A tryptophan, with its broad aromatic ring, stands on a strand of the target, a YugN-like family protein from Paenibacillus. The binder designed against this protein is a helical minibinder of 78 residues.

Target sequence: MIINNTGLDGVQSELSHLDDSAEQLGFVRWQWEYYRATYDLKLEDRATNSEYFVRINTRAVEGKLENPHAVLAIEAVYIGKATFPHGMEYESPIPEPIMSIANQKLEQLKQLLA

Starting binder sequence: MSEEEFREAARYAREILQEIRREKGPNAPLTESDLEEIFRRLEARVGEEEAREFRAELDRHISDPADKFIFLQYVARQ

A model of the two together, with the target as the first chain:
């Protein structure tokens, strides 16, 4: 599911600053060659023994991802449920406690990137 | 391929992912080339036909490479 109205869509940041800010909040970067990266945050729901991921999609708008001064733009923010054997799926309802934590982390990230 | 066969191949692929992560360091970015390396090493362990079937089954369920890494790292850990 797409998380709208985060204030993050279109935000630009240098790779090093985005990495530092996202890591501070628990996100892990997955690099896709030279121009795309996702930042993923694992959220656990112990009530249902389920795992969810907040995913921030980014694209390099200046430079390449091997350069810490590359500039990345945030394209979209998603949240999905991790399931076997499908990996991430985006159609399951997100429990309110998980959604609340996701929004808190995204707001904190927005403040760090401001 | 059966669910049981898929689960077993996924465990091997996850072990290979852990090997690659150790070789690169725990926080190194993973790329699509690393996913290709996983499939190459899987072929050496389980044979060409089983590796091909696993890759085809994985591709049928998961199109985004990032989701494949999440699957192998977190979902296939059983």
């Amino acid at each position: 599911m797409i998380i709208n109205n985060t204030g993050l869509d279109g935000v630009q940041s240098e790779l090093s600053h985005l990495d530092d800010s996202a890591e501070q909040l628990g996100f892990v970067r997955w690099q896709w060659e030279y121009y795309r990266a996702t930042y993923d945050l694992k959220l656990e729901d112990r009530a249902t023994n389920s795992e969810y991921f907040v995913r921030i999609n980014t694209r390099a708008v200046e430079g390449k991802l091997e350069n810490p001064h590359a500039v990345l733009a945030i394209e979209a923010v998603y949240i999905g449920k991790a399931t076997f054997p499908h990996g991430m799926e985006y159609e399951s309802p997100i429990p309110e406690p998980i959604m609340s934590i996701a929004n808190q982390k995204l707001e904190q990230l927005k403040q760090l990137l401001a | 391929m059966s669910e049981e066969e898929f689960r077993e191949a996924a465990r091997y692929a996850r072990e290979i992912l852990q090997e690659i992560r150790r070789e690169k360091g725990p926080n190194a970015p993973l790329t699509e080339s690393d996913l290709e390396e996983i499939f190459r090493r899987l072929e050496a362990r389980v044979g060409e036909e089983e590796a091909r079937e696993f890759r085809a089954e994985l591709d049928r369920h998961i199109s985004d490479p990032a989701d494949k890494f999440i699957f192998l790292q977190y979902v296939a850990r059983q």

Every structure and binding change described here is a computational prediction, not an observation. Each mutant is made from the current lead, initially the starting design, and compared with it. All mutations are in the binder.

What does E32R+P65L+K68G do, reversing a charge in helix 2 and replacing a proline and a lysine in helix 4?

Prediction: It is expected to be harmful. Neither the starting design nor this mutant can be placed reliably on the target, so contacts cannot explain the difference.

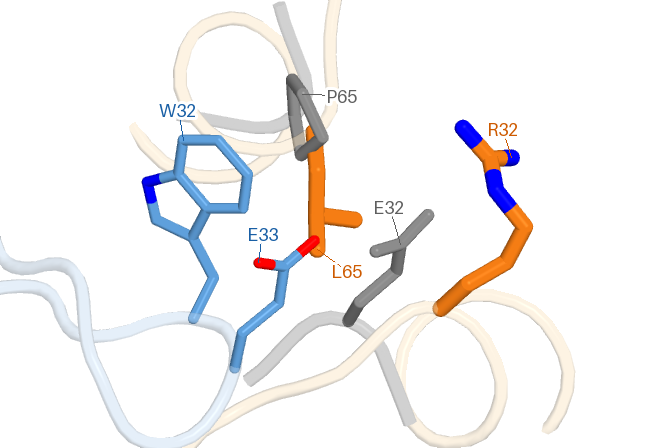
P65L and E32R near target Trp32 and Glu33, with old side chains gray, new ones orange and target residues blue. Throughout, dashed lines are the polar contacts of just the one model drawn; a bond that most other predictions lack is treated as absent in the text.

How does T31P+E32R+F69K+F71L fare, combining a loop proline and the same charge reversal with the replacement of two aromatic rings in helix 4?

Prediction: The set impairs modelled binding. Again there is no dependable complex to interpret, and no single mutation can be blamed. The starting design remains the current lead.

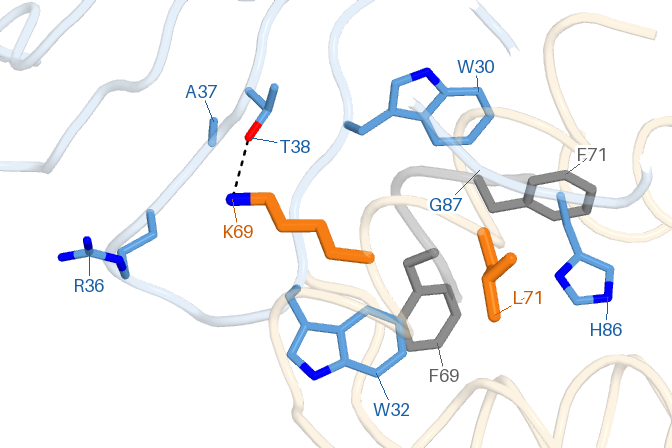
F71L and F69K with target Trp30, Trp32, His86 and Gly87, the old binder superimposed on the new pose.

What follows from F6Y, which adds a hydroxyl to a ring in helix 1?

Prediction: Binding is predicted to improve. The binder now takes a defined position, with its Tyr6 against Phe84 and Pro85 in a target loop. Aromatic rings pair well with both phenylalanine and proline, though this does not explain the hydroxyl's benefit. F6Y is carried forward.

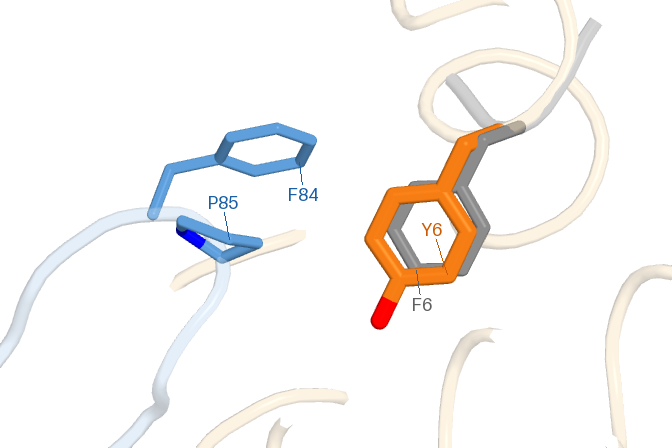
F6Y beside target Phe84 and Pro85.

What happens with I70Q+F71D+V75I, all in helix 4?

Prediction: The combination is computed to be harmful and is dropped. In the current lead, Ile70 touches target Trp30, Asp40, Phe53 and Met88; Phe71 meets target Phe84, Pro85 and Gly87; and Val75 meets target Ala82 and Phe84. The mutant has no reliable placement, perhaps because it brings polar groups to a largely nonpolar surface.

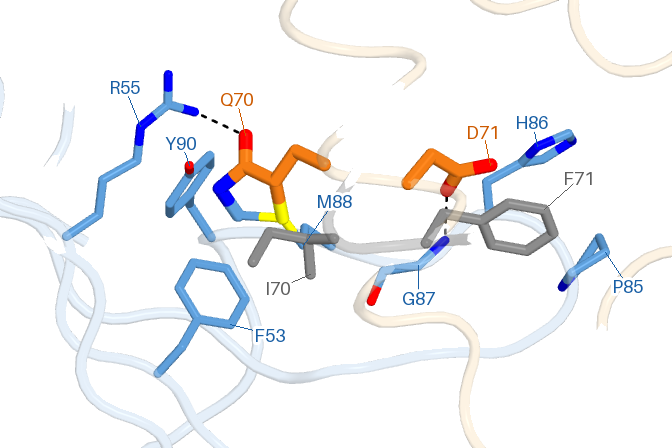
I70Q and F71D with target Phe53, Arg55, Pro85 and Met88.

And what does F71D do alone?

Prediction: It too should impair binding, and it is not kept. The binder loses the ring that lay against target Phe84, Pro85 and Gly87, and its position becomes uncertain. A short, charged aspartate is probably a poor cover for that patch.

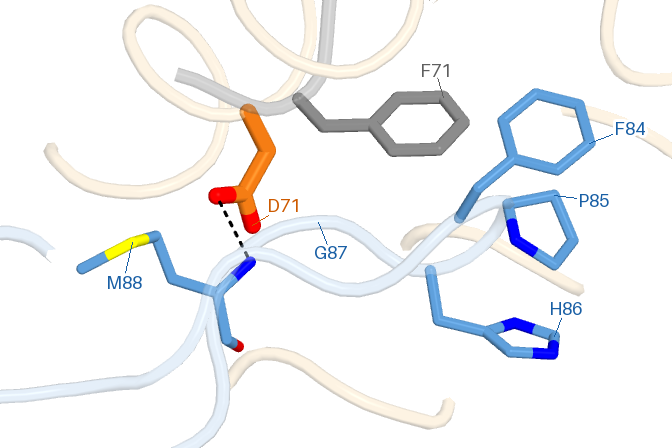
F71D beside the target stretch from Phe84 to Met88.

How does E32R, in helix 2, behave on its own?

Prediction: It is predicted to be harmless, leaving binding about the same. Binder Glu32 sits near the like charge of target Glu33, whereas Arg32 forms a salt bridge with it. Backbone hydrogen bonds also link binder Arg32 to target Trp32 and binder Thr31 to target Gln31. These attractive contacts bring no clear gain, possibly because water competes for them, and the current lead stays.

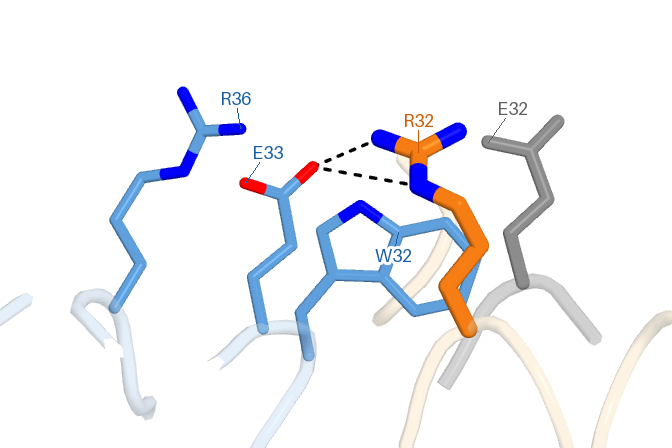
E32R with target Trp32, Glu33 and Arg36.

What comes of R21F+P29I+F69M, in helix 1, the following loop and helix 4, respectively?

Prediction: This set is expected to be helpful and becomes the current lead. Binder Arg21 only grazes target Trp30, while Phe21 rests against it. Binder Ile29 keeps the proline's contact with target Gln31 and also reaches Glu33, Tyr34 and Leu65. Binder Met69 retains target Trp30 but gives up Trp32, and the backbone of binder Ala66 gains a hydrogen bond to target Arg55. Broader nonpolar contact may explain the gain, though this mutant cannot apportion the credit.

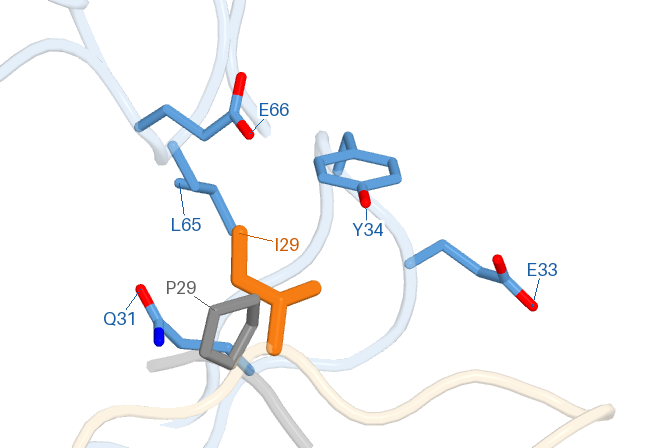
P29I among target Gln31, Glu33, Tyr34 and Leu65.

What is the effect of I70Q alone, placing an amide in helix 4?

Prediction: Modelled binding is severely impaired, and the mutant is set aside. Binder Ile70 lies against Phe53 on a target strand, and with glutamine no dependable complex emerges. In this arrangement, the nonpolar contact seems to matter.

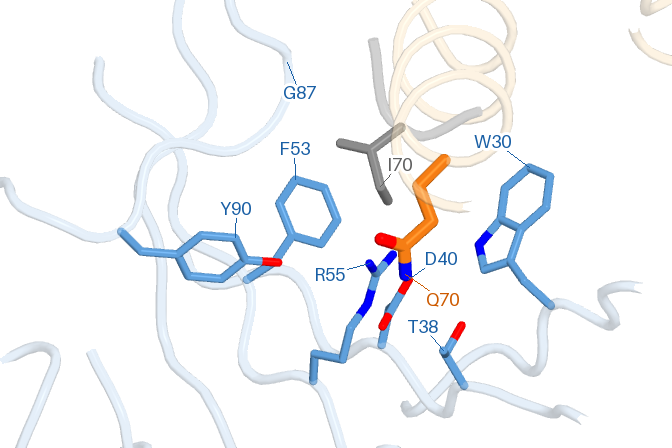
I70Q superimposed on the earlier design's pose, with target Trp30, Thr38, Phe53 and Arg55.

How does H61M+D64W+P65I fare, spanning helix 3, the next loop and helix 4?

Prediction: It is computed to be very harmful and is discarded. In the current lead, His61 touches target Pro85 and His86, with a backbone hydrogen bond to the latter; Asp64 forms a salt bridge with target Arg36; and Pro65 rests on target Trp32. The mutant cannot be positioned with confidence. The lost charge pair or the altered shapes could be responsible.

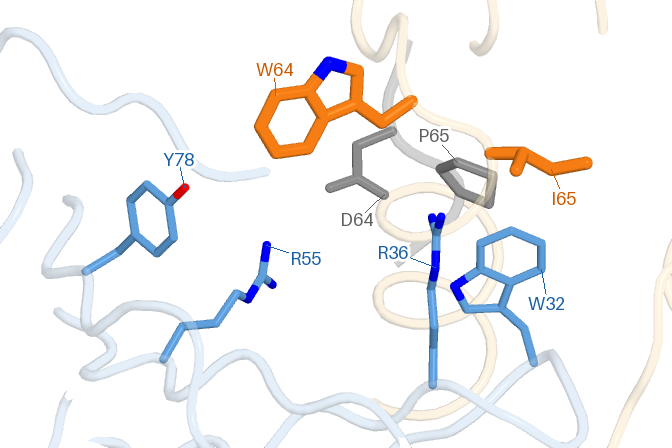
D64W and P65I with target Trp32, Arg36, Arg55 and Tyr78.

What about R7D+F21A+D67H+I70K, divided between helices 1 and 4?

Prediction: Binding is predicted to be greatly impaired, so the current lead stands. Beforehand, binder Arg7, Phe21 and Ile70 touch target Phe84, Trp30 and Phe53, respectively. Binder Asp67 pairs with target Arg55, contacts Met88 and hydrogen-bonds to Tyr90. Afterward the binding mode is unresolved. Removing an acid and adding a lysine near a target arginine is plausibly unfavorable, as is losing nonpolar bulk.

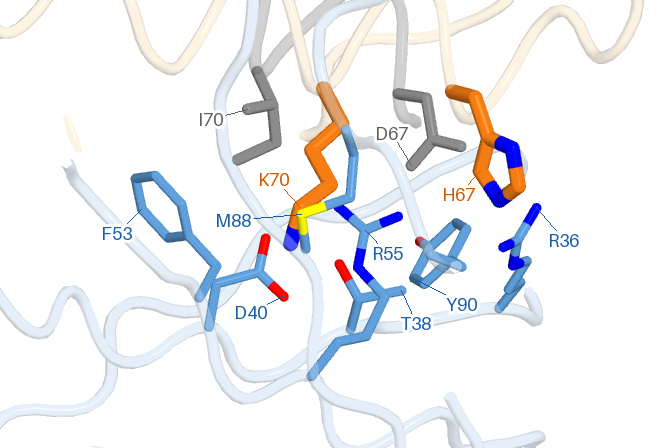
I70K and D67H superimposed on the earlier design's pose, with target Phe53, Arg55, Met88 and Tyr90.

What does D64N+F71Y+Q73I do to binding, acting on helix 4 and the loop before it?

Prediction: The model finds it very harmful, and it is not kept. Binder Asp64 supplies the charge that pairs with target Arg36, Phe71 fits against target Phe84, Pro85 and Gly87, and Gln73 lies on target Trp30. The mutant has no trustworthy placement. Asparagine cannot preserve the salt bridge, but either of the other mutations may also contribute.

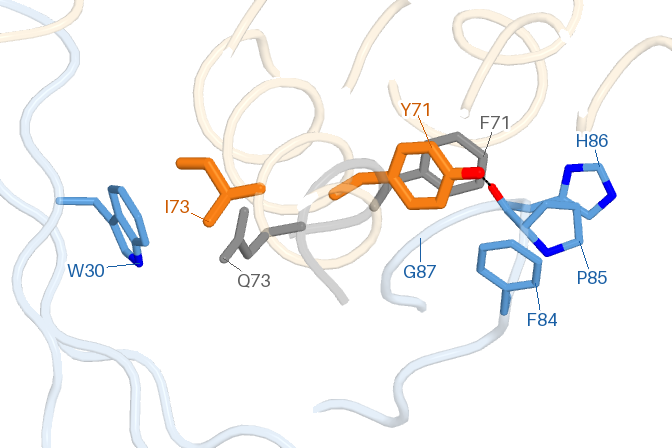
F71Y and Q73I with target Trp30, Phe84, Pro85 and Gly87.

How does the binder respond to H61E, which puts an acid in helix 3?

Prediction: Computed binding is sharply impaired, and the mutant is dropped. Binder His61 lies against target Pro85 and His86, whereas the glutamate version finds no clear position. The present arrangement may rely on that ring contact.

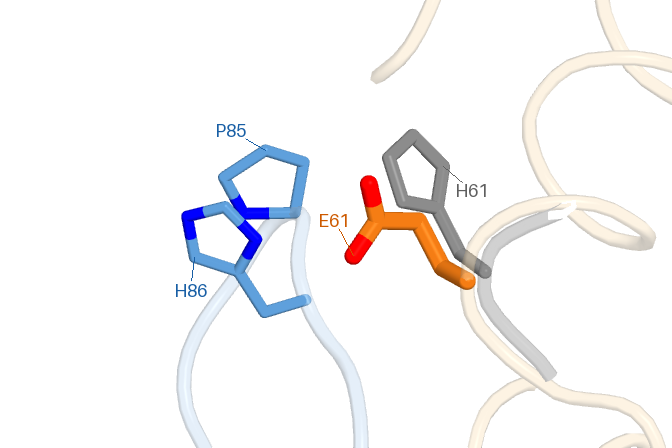
H61E beside target Pro85 and His86.

What happens when Y74I swaps a ring in helix 4 for a branched side chain?

Prediction: It is expected to be very harmful, leaving the current lead in place. Binder Tyr74 meets target Phe53, and with isoleucine the complex becomes uncertain. The shorter side chain may fail to reach its partner from where the helix sits.

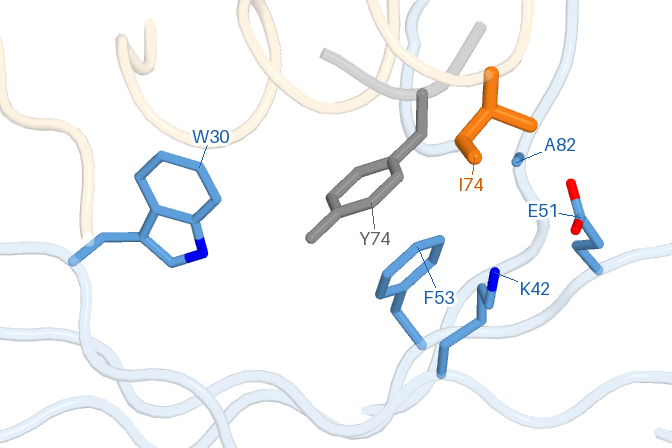
Y74I with target Trp30, Lys42, Glu51 and Phe53.

What does M69F do, restoring the original residue in helix 4?

Prediction: The reversal impairs predicted binding, so Met69 stays. Binder Phe69 touches target Trp32 as well as Trp30, and binder Ile70 also reaches Trp30. However, hydrogen bonds from binder Ala66 to target Arg55 and from binder Asp67 to target Tyr90 disappear. Flexible methionine may accommodate its neighbors better than a rigid ring does.

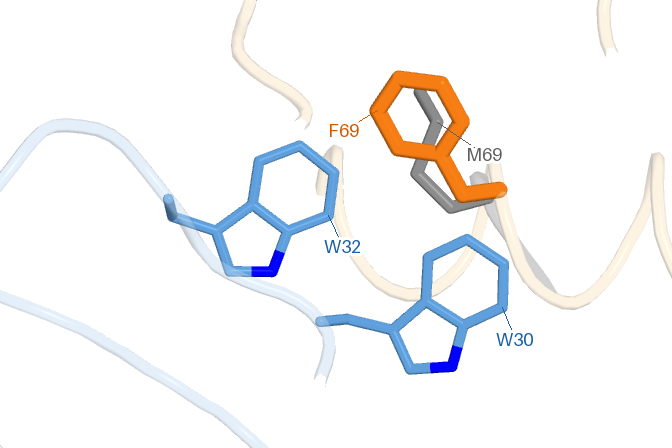
M69F beside target Trp30 and Trp32.

What results from combining H61E+I70Q+Y74I+V75I across helices 3 and 4?

Prediction: Together they are predicted to improve binding, and all are carried forward. The binder shifts on the target. Its Gln70 trades the old contact with target Phe53 for Trp30, Arg55 and a hydrogen bond to Thr38. Binder Ile74 keeps target Phe53 and adds Arg55, Gly87 and Met88. Binder Ile75 retains target Phe84 but not Ala82 or Thr83, and binder Glu61 has no lasting contact.

In helix 1, Glu3 and Tyr6 leave target Phe84, and Phe21 leaves target Trp30. Binder Glu3 now hydrogen-bonds to target His86, while binder Arg7 bonds to the backbone of target Phe84 and touches Pro85. Three of these mutations are very harmful alone in the model, so their value probably depends on the shifted arrangement. V75I is never tested alone.

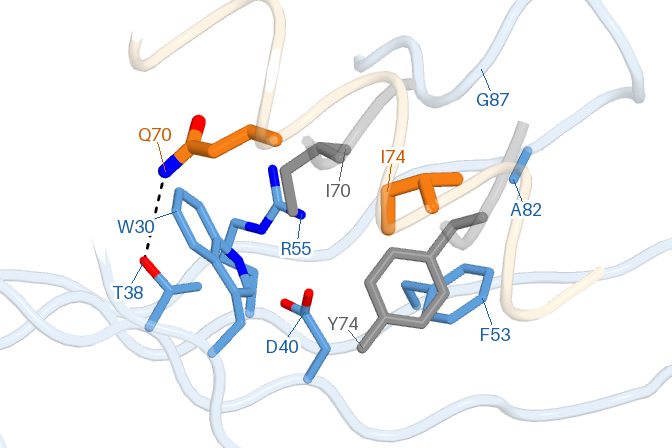
I70Q and Y74I with target Trp30, Thr38, Phe53 and Arg55, the old binder superimposed on the new pose.

How does E57Y fare, exchanging an acid for an aromatic residue in helix 3?

Prediction: It is computed to be helpful and joins the current lead. Neither side chain touches the target consistently. Elsewhere, binder Tyr6 gains a hydrogen bond to the backbone of target Pro85, while binder Phe71 loses contact with that proline. The effect seems indirect, and the contacts do not settle its cause.

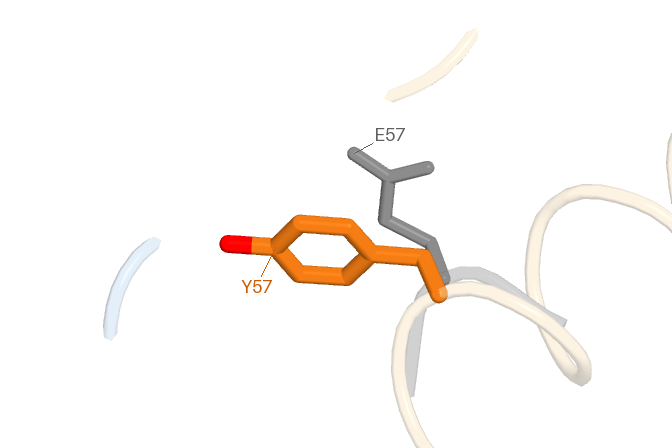
E57Y, with no target residue near enough to be drawn.

What is the effect of E32R+M69F+Q73A+I74Y, in helices 2 and 4?

Prediction: Binding is expected to be severely impaired, and the mutant is rejected. In the current lead, Glu32 only brushes target Trp32, Met69 spans target Trp30 and Trp32, Gln73 rests on target Trp30, and Ile74 sits among target Phe53, Arg55, Gly87 and Met88. No reliable complex remains. The restored rings may fit the shifted interface poorly, and alanine may be too short to reach Trp30, but these effects cannot be separated.

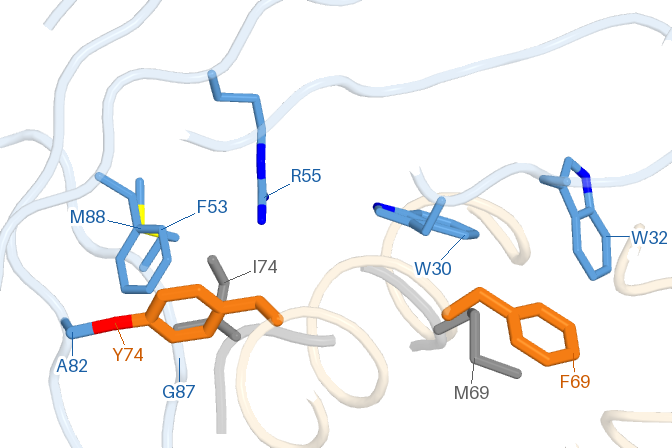
I74Y and M69F with target Trp30, Trp32, Phe53, Arg55 and Met88.

The best design overall is F6Y+R21F+P29I+E57Y+H61E+F69M+I70Q+Y74I+V75I. It is predicted to bind far better than the starting design, with a confidently modelled interface.

Final binder sequence: MSEEEYREAARYAREILQEIFREKGPNAILTESDLEEIFRRLEARVGEEEAREFRAYLDREISDPADKMQFLQIIARQ

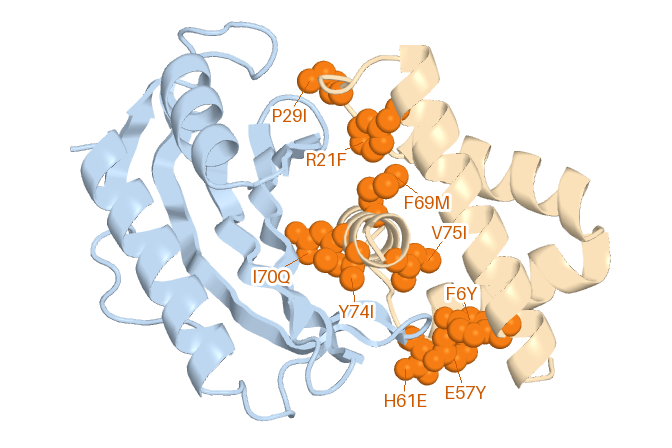
The whole final complex, with the target pale blue, the binder pale orange and side chains that differ from the start as orange spheres.

The predictions favor a binder that covers the target's aromatic residues, chiefly with helix 4. Around target Trp30 and Trp32, that means flexible Met69 from the binder, accompanied by Pro65, Ala66 and Gln73. Across target Trp30, Phe53 and Arg55, they favor the binder's polar Gln70 and branched, nonpolar Ile74, but only as introduced together with Glu61 and Ile75. Binder Phe71 supplies a ring beside target His86 and Gly87, while binder Arg77 and Gln78 add packing on target Phe53 and nearby hydrogen bonds.

On the flanks, helix 1 covers target Phe84 and Pro85, where binder Tyr6 and Arg7 both pack and donate hydrogen bonds to the target backbone. The following binder loop lays nonpolar Ile29 against target Gln31, Glu33 and Tyr34, and pairs backbones with the target through Leu30.

The predictions argue against aspartate at binder position 71, a return to phenylalanine at 69, and making H61E, I70Q or Y74I in isolation. Groups of mutations that replace binder Asp64, Pro65, Asp67 or Gln73 also fare poorly, though individual blame is uncertain. Above all, the predictions favor side chains that fit this surface as a set, since an extra contact or salt bridge alone need not improve modelled binding.